Nanobody substitutions against an archaeal CDC48 N-terminal subdomain protein

The target is a CDC48 N-terminal subdomain domain-containing protein from a Thermoplasmatota archaeon.

Target sequence: MKEEITLKVKKSPVESGGRVRVNNSIIEDLDMEDGDLIVVSSKNKDVLVSAYSDEMIEEDNISIRVKDRKKLGVEEEDEVEVRKHEKLLNKLL

Starting nanobody, numbered sequentially along the chain: QVQLQESGGGLVQPGGSLRLSCAASGSVSSFDSSGWYRQPPGKQREWVATIIRSGITYYADSVKGRFAISRDNAKNTVYLQMNDLKPEDTAVYYCNAFEDNVYSWGQGTQVTVSS

In silico complex, binder last:
């Protein structure tokens, strides 16, 4: 069963993209492991990224790198939806 | 940012055919994949078909042999040819594209199969 979680954006200064940091509780809530793929959604854009746990990130936050924030069109404190990536679509890439 | 616009939906009788078009603002040859999804009334969005960069195509079991996905790089358009349509194919059809770790979605086009 898919589960979506709403998180608030925390700006990471890292210029690259493809990774986000979330609290350990998010990895547990989504029944995931570090490095697993998630979808981060804002408006009509979804970004596929690897998620990593970080105890320093608050439970309601997601730390998103510069390139990914530009793709999503989000700023500090904006809300995004986060969900586990569906394996079928991943296999078809 | 890639923009996608579906067209070609409409009302059709069972056994009929429709061709859906998905016009892209960017080059379709640069997509890692593109595809079609549909959302039947009262149901969740479900995968229909995918075409990857190499040109290989994949289909959901429910549409194999009846639907064909293709692309025209010169027209920056992805197509879904739907033949032998059935009432259960009634849905809003969405195209998407995957490029640079971003999924972009169109707004959808309604397909209704009814006598």
């Amino acid at each position: 069963m898919k589960e979506e979680i709403t998180l608030k954006v925390k700006k990471s200064p890292v210029e690259s993209g493809g990774r986000v940091r979330v609290n350990n509780s998010i990895i547990e809530d989504l029944d995931m492991e570090d490095g697993d793929l998630i979808v981060v959604s804002s408006k009509n854009k979804d970004v596929l990224v690897s998620a990593y746990s970080d105890e320093m990130i608050e439970e309601d936050n997601i730390s998103i790198r510069v390139k990914d924030r530009k793709k999503l069109g989000v700023e500090e404190e904006d809300e995004v939806e986060v969900r586990k990536h569906e394996k079928l679509l991943n296999k078809l890439l | 940012q890639v923009q996608l616009q579906e067209s070609g939906g409409g009302l059709v009788q069972p056994g009929g055919s429709l061709r859906l078009s998905c016009a892209a603002s960017g080059s379709v040859s640069s997509f890692d994949s593109s595809g079609w999804y549909r959302q039947p009334p009262g149901k969740q969005r479900e995968w229909v078909a995918t075409i990857i960069r190499s040109g290989i195509t994949y289909y959901a079991d429910s549409v194999k042999g009846r639907f064909a996905i293709s692309r025209d790089n010169a027209k920056n358009t992805v197509y879904l040819q739907m033949n032998d349509l059935k009432p259960e194919d009634t849905a809003v059809y969405y195209c998407n594209a995957f490029e640079d770790n971003v999924y972009s979605w169109g707004q959808g086009t309604q397909v209704t199969v009814s006598s």

Every structure and binding outcome described here comes from a predictive model, and none is measured.

We begin with V102->T in the nanobody's CDR3, and predicted binding is unchanged. The model cannot place the binder reliably with either residue, so we have no contacts to compare. The starting design remains our reference, the best design so far, on which each step is built.

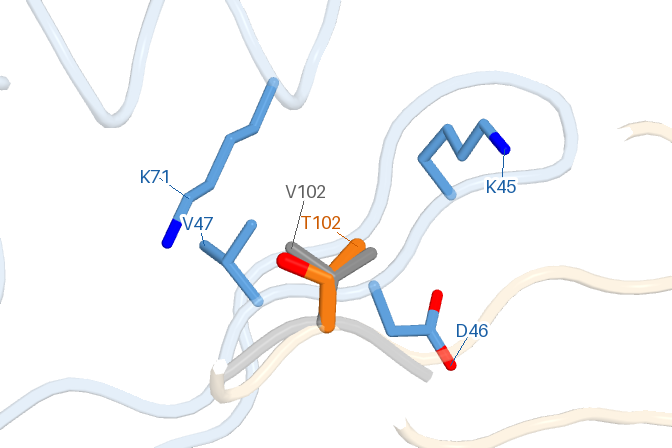
V102->T, with the old side chain in gray, the new one in orange, and target residues K45, D46, V47 and K71 in blue. Here and below, any dashes link polar atoms that lie close in one sampled model; the text goes by what most predictions agree on, which may be fewer bonds.

Next comes N96->I, also in CDR3, which is predicted to boost binding. Where asparagine gave no trustworthy complex, isoleucine rests against L93, at the end of the target's leucine-rich tail. A hydrocarbon side chain plausibly suits that greasy surface better than an amide does. I96 enters the reference.

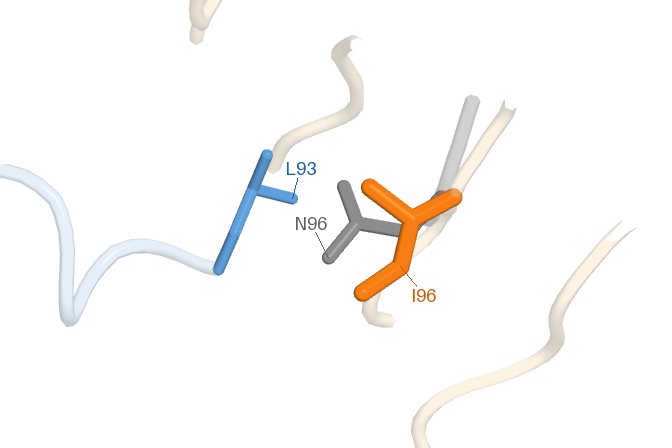
N96->I beside target residue L93.

With I96->T, the design is less likely to bind, by the model. The contact with the target's L93 goes, along with any dependable placement. Threonine is branched like isoleucine but smaller and more polar, so branching alone seems insufficient. We keep isoleucine.

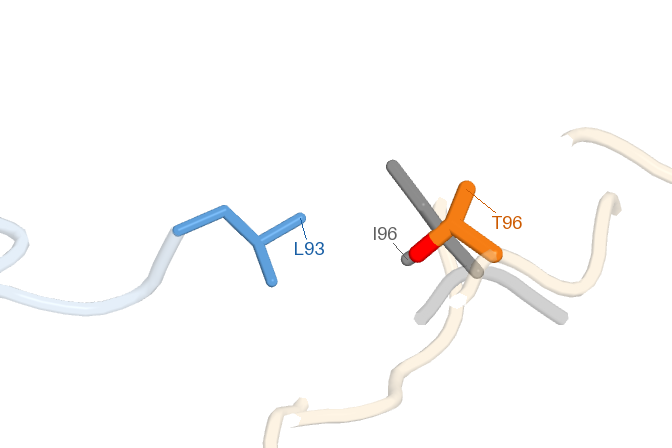
I96->T and the target's L93.

D100->E, further along CDR3, leaves predicted binding about the same. Aspartate forms a salt bridge and a backbone hydrogen bond with K71, on a target helix, while the longer glutamate keeps only the bridge. Either acid appears to serve, and the reference retains D100.

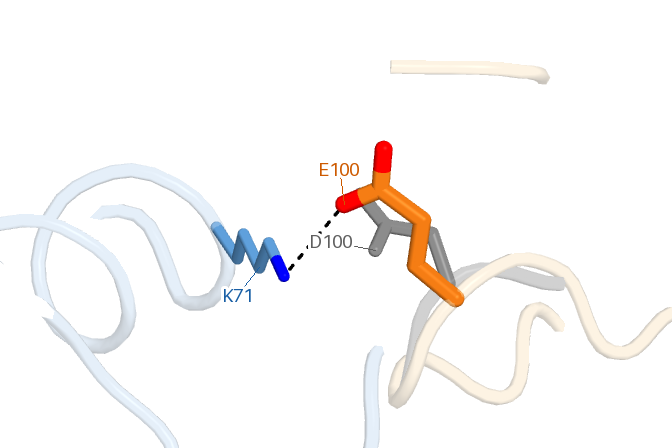
D100->E near target residue K71.

Now we return to V102->T, this time with I96 present, and it underperforms in silico. Valine lies against the target's K71, whereas threonine leaves the complex uncertain. Lysine has a long hydrocarbon stem, which probably prefers a methyl neighbor to a hydroxyl. In the opening step there may simply have been no settled interface to damage. V102 stays.

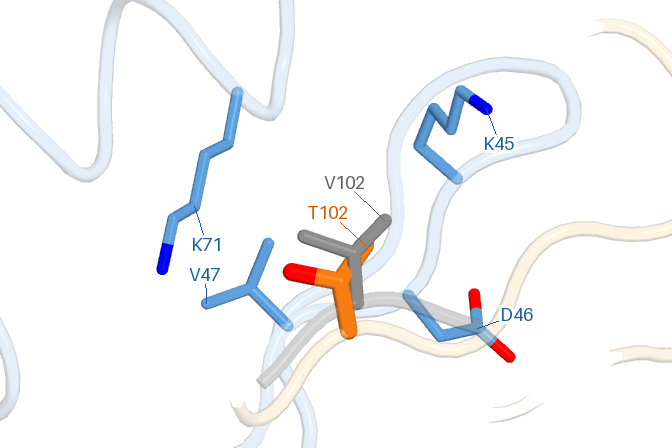
V102->T with target residues K45, D46, V47 and K71.

In CDR1, G35->N is predicted to bind far worse. Glycine only grazes the target's L93, and with asparagine the model no longer finds a convincing arrangement. The likely explanation is that the tail needs the room that glycine leaves open. We keep G35.

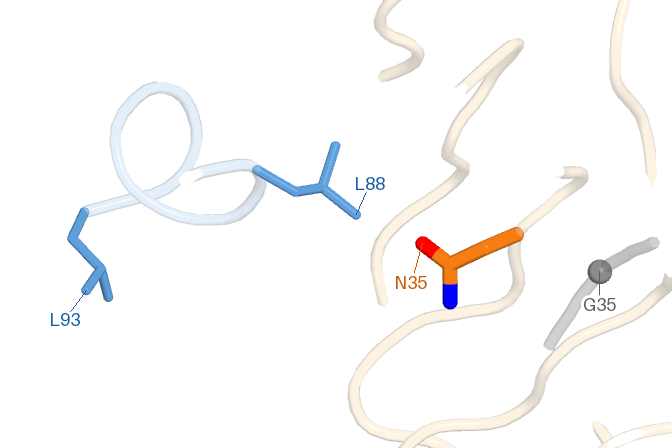
G35->N alongside the target's L88 and L93.

The CDR3 pair D100->E/S104->T outperforms the reference in silico. E100 keeps the salt bridge to the target's K71. T104 preserves serine's hydrogen bond to K45, on a target strand, and adds nonpolar contact with that lysine. Elsewhere, the binder's Q1 gains a hydrogen bond to the target's K70 backbone, and its Y37 moves from target L93 to L88. Since E100 alone made little difference, threonine's extra methyl is a plausible contributor, though it is never tested separately. Both substitutions carry forward.

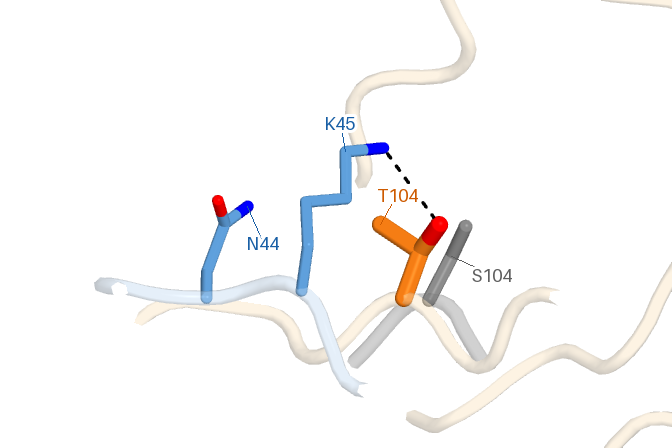
S104->T with target residues N44 and K45.

Back in CDR1, S34->D has no appreciable effect on predicted binding. Serine merely brushes the target's L89, and aspartate makes no lasting contact, so this position seems to contribute little. The reference keeps serine.

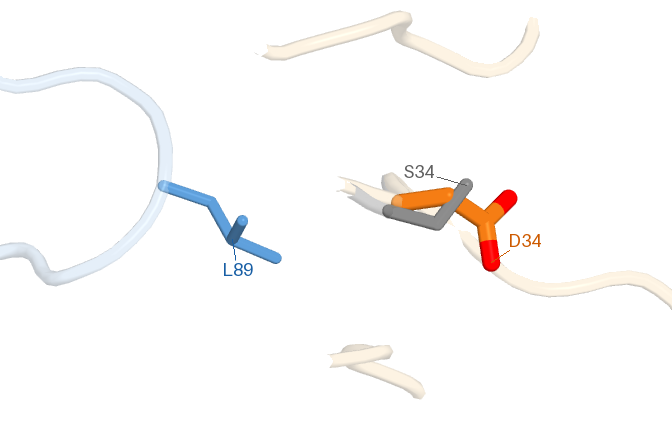
S34->D near the target's L89.

For Y58->F in CDR2, predicted binding is essentially unchanged. Tyrosine has no consistent partner, while phenylalanine reaches the target's L92. A new hydrophobic contact, then, does not automatically bring a gain. Y58 remains.

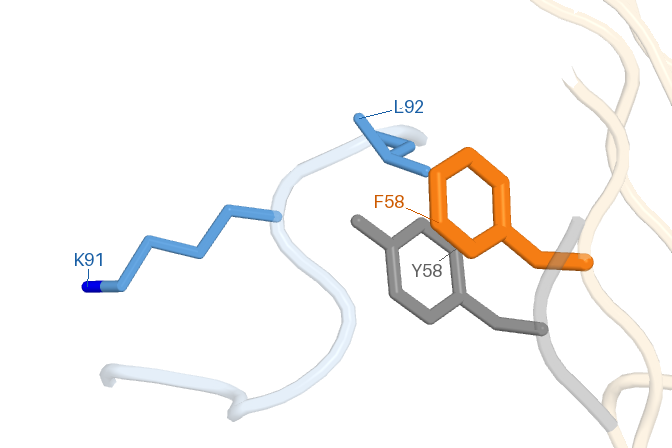
Y58->F with target residues K91 and L92.

We next take I96->N/E100->D, and predicted binding is sharply reduced. In the reference, I96 sits against the target's L88 and L89, and asparagine holds neither. The binder's Y37 also lets go of L88. D100 maintains the bridge to target K71 and recovers its backbone hydrogen bond. Because the two acids performed alike earlier, suspicion falls mainly on position 96. Neither substitution is kept.

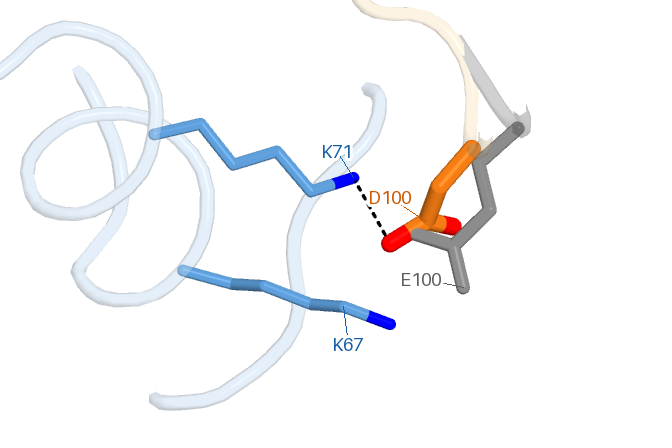
E100->D beside the target's K67 and K71.

Y103->F in CDR3 makes the design much more likely to bind, by the model. Both residues touch the target's strand residue D46 and pair with it backbone to backbone. But tyrosine leans on L88, whereas phenylalanine gathers L89, L92 and L93 of the target's tail. The binder shifts, its S33 and Y37 engaging target L92 and its W47 meeting K91, while I96 trades L88 and L89 for L92. Removing the hydroxyl presumably lets the ring settle among leucines without burying a polar group. This is our new reference.

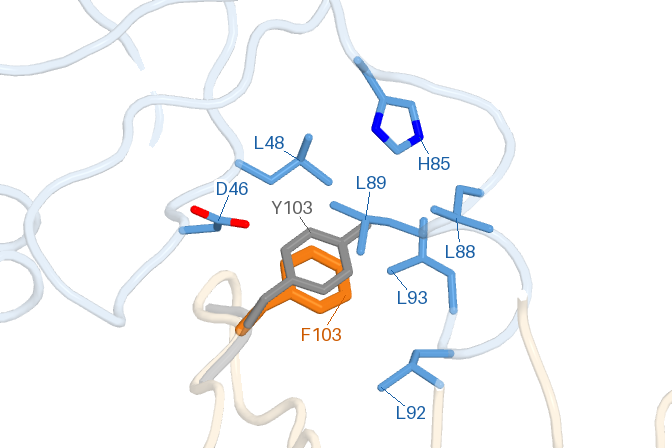
Y103->F with target residues D46, L88, L89, L92 and L93.

I96->M is predicted to diminish binding greatly. Methionine fails to maintain isoleucine's contact with the target's L92, and the binder's Q1 and Y37 lose their hydrogen bonds to the target backbone. Methionine is hydrophobic too, so the position appears to need isoleucine's compact shape as well as its nonpolar character. I96 stays.

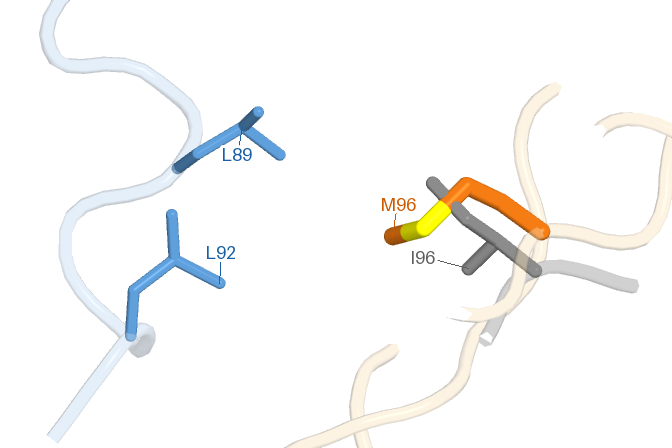
I96->M and the target's L89 and L92.

Combining S33->G/F103->Y gives a design that is predicted to bind worse. In CDR1, serine touches the target's L92 and hydrogen-bonds to its backbone, while glycine only skims L89 and L93. The binder shifts, and Y103 exchanges L89 and L92 for L88, adding a hydrogen bond to the L93 backbone. The loss fits the earlier preference for phenylalanine, but we cannot separate out glycine's effect. The reference stands.

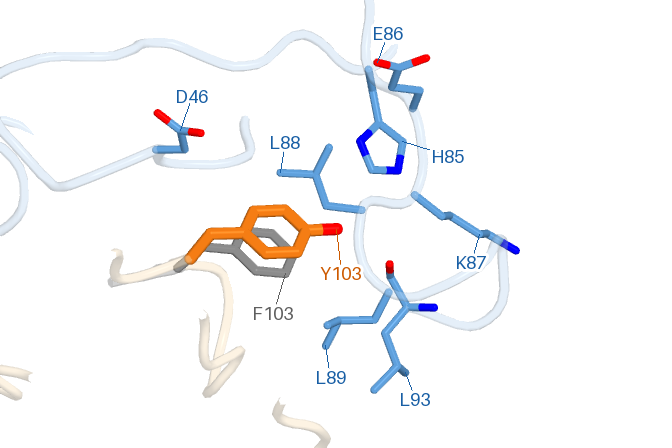
F103->Y with the target's D46, L88, L89 and L93.

With F103->S, predicted binding is greatly reduced. Serine keeps the backbone pairing with the target's D46 but reaches none of the leucines. The binder shifts, and its Y37 loses target L88 and L92. Backbone pairing apparently cannot make up for the missing ring, so F103 stays.

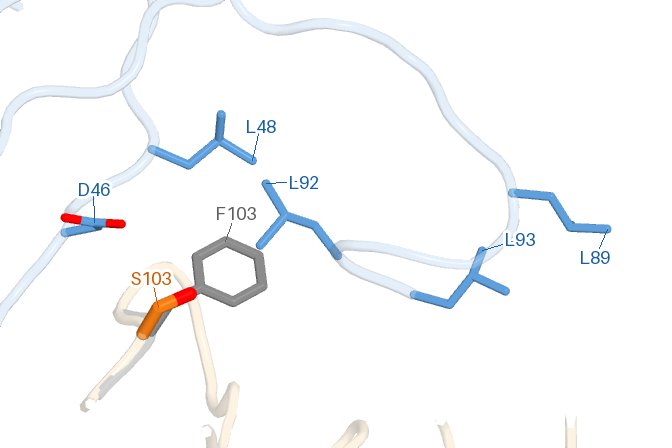
F103->S among target residues D46, L48, L89, L92 and L93.

F103->H underperforms by a wide margin in silico. Histidine also pairs with the target's D46, but of phenylalanine's leucine partners it retains only L93, and the binder's W105 loses target L89. A smaller, polar ring seems a poor match for this hydrophobic cluster. We retain phenylalanine.

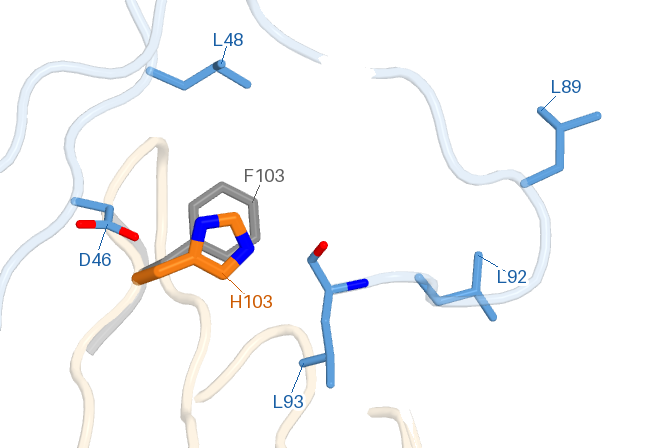
F103->H with the target's D46, L48, L89, L92 and L93.

On its own, I96->N is predicted to bind much worse. Asparagine gives up the contact with the target's L92, and the binder's Y37 again detaches from L88. This isolates the cost we suspected in the earlier pair and suggests that I96 helps hold the tail against neighboring binder residues. Isoleucine remains.

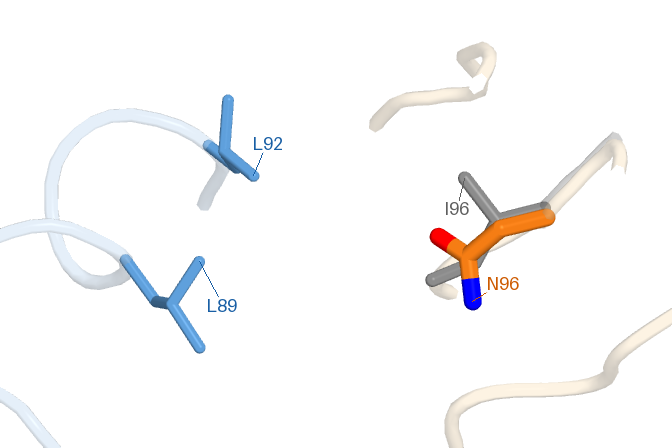
I96->N near target residues L89 and L92.

After E100->Q/F103->I, the design is far less likely to bind, by the model. Neutral glutamine cannot form the salt bridge and makes only glancing contact with the target's K71. Isoleucine keeps the D46 backbone pairing and touches L89 and L92, but misses L93. Lost charge, reduced coverage of the leucines, or both could be responsible. We carry neither forward.

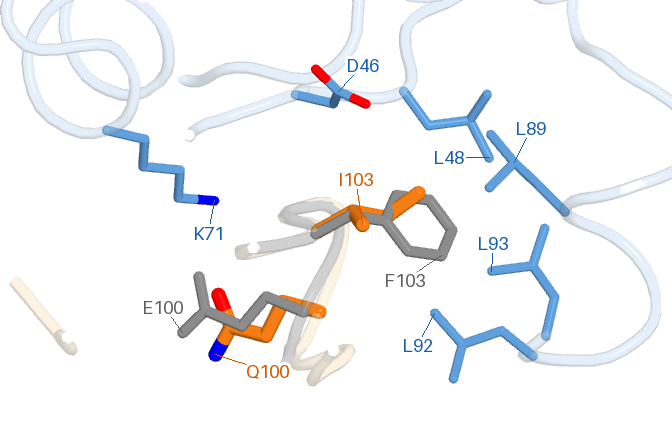
E100->Q/F103->I with the target's D46, K71, L89, L92 and L93.

S33->F is predicted to diminish binding substantially. Phenylalanine contacts the target's L92 and L93 but sacrifices serine's hydrogen bond to the L92 backbone. The binder's Y37 and T50 lose their hydrogen bonds to the tail's backbone as well. The bulky ring may displace the tail, costing more than the added hydrophobic contact returns. We keep S33.

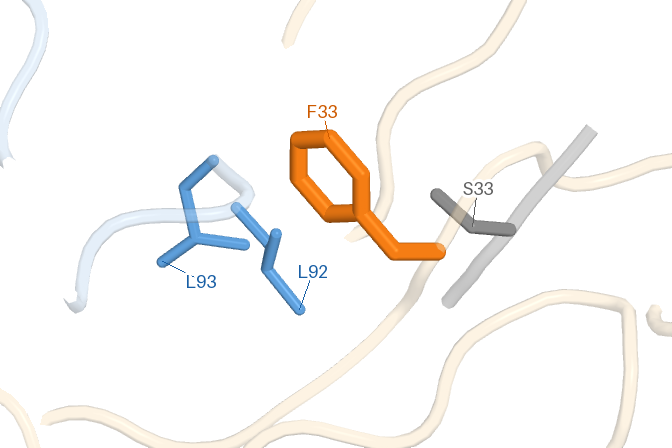
S33->F beside target residues L92 and L93.

With I52->W/V102->L, predicted binding is improved. In CDR2, isoleucine has no stable contact, whereas tryptophan extends to the target's L93. In CDR3, leucine keeps valine's contact with target K71 and swaps V47 for K45. The binder's Q3 also gains a hydrogen bond to target N44. Greater nonpolar reach could help at either position, but the two are not tested apart. Both are kept.

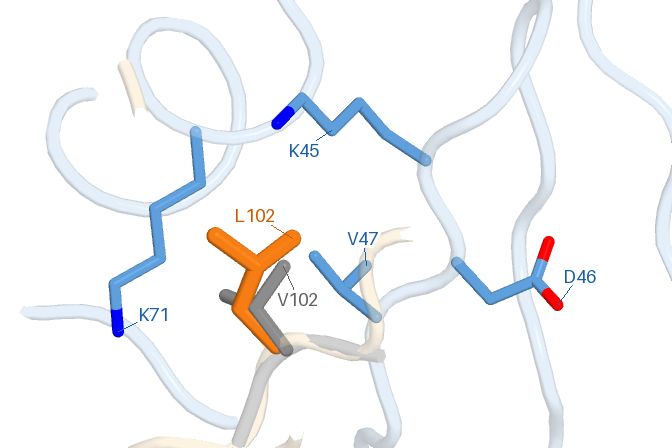
V102->L with the target's K45, D46, V47 and K71.

That design is the best overall. It carries I52->W/N96->I/D100->E/V102->L/Y103->F/S104->T, has a confidently modelled interface, and is predicted to bind far better than the starting nanobody.

Final sequence: QVQLQESGGGLVQPGGSLRLSCAASGSVSSFDSSGWYRQPPGKQREWVATIWRSGITYYADSVKGRFAISRDNAKNTVYLQMNDLKPEDTAVYYCIAFEENLFTWGQGTQVTVSS

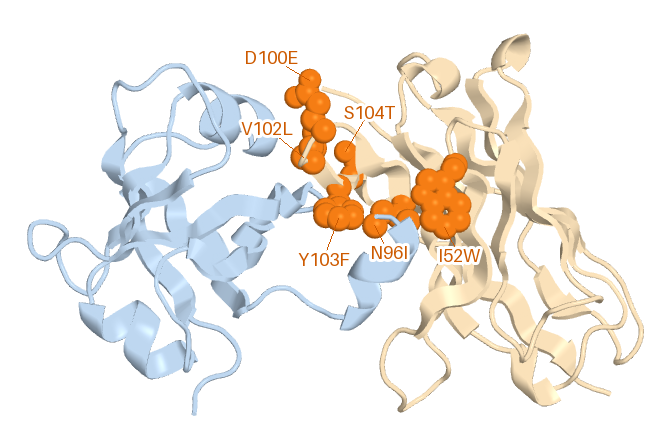
The final complex, with the target in pale blue, the binder in pale orange, and side chains that differ from the start as orange spheres.

So what does this target want? The predictions favor a closely fitted hydrophobic seat for its tail, L88, L89, L92 and L93. The clearest preferences in the binder are phenylalanine at 103 and isoleucine at 96, with Y37, F98 and W52 adding to that seat. Glycine at 35 appears to leave necessary room, while S33, Y37 and T50 hydrogen-bond to the tail's backbone.

Beside the tail, the modelled binder pairs the backbones of N101, F103 and W105 with the target's L48, D46 and N44. Around the target's K45 and K71, the predictions favor a nonpolar valine or leucine at binder position 102, along with threonine at 104, which offers both a hydroxyl and a methyl. Either acid at 100 can form the salt bridge to K71, though its value is never isolated.

The predictions argue against polar side chains at 96 and 103, threonine at 102, and added bulk at 33 or 35, while the substitutions tried at 34 and 58 matter little. They also warn against hydrophobicity for its own sake, as M96 and F33 show. The designs the model favors fit the target's leucines while preserving the hydrogen bonds around them.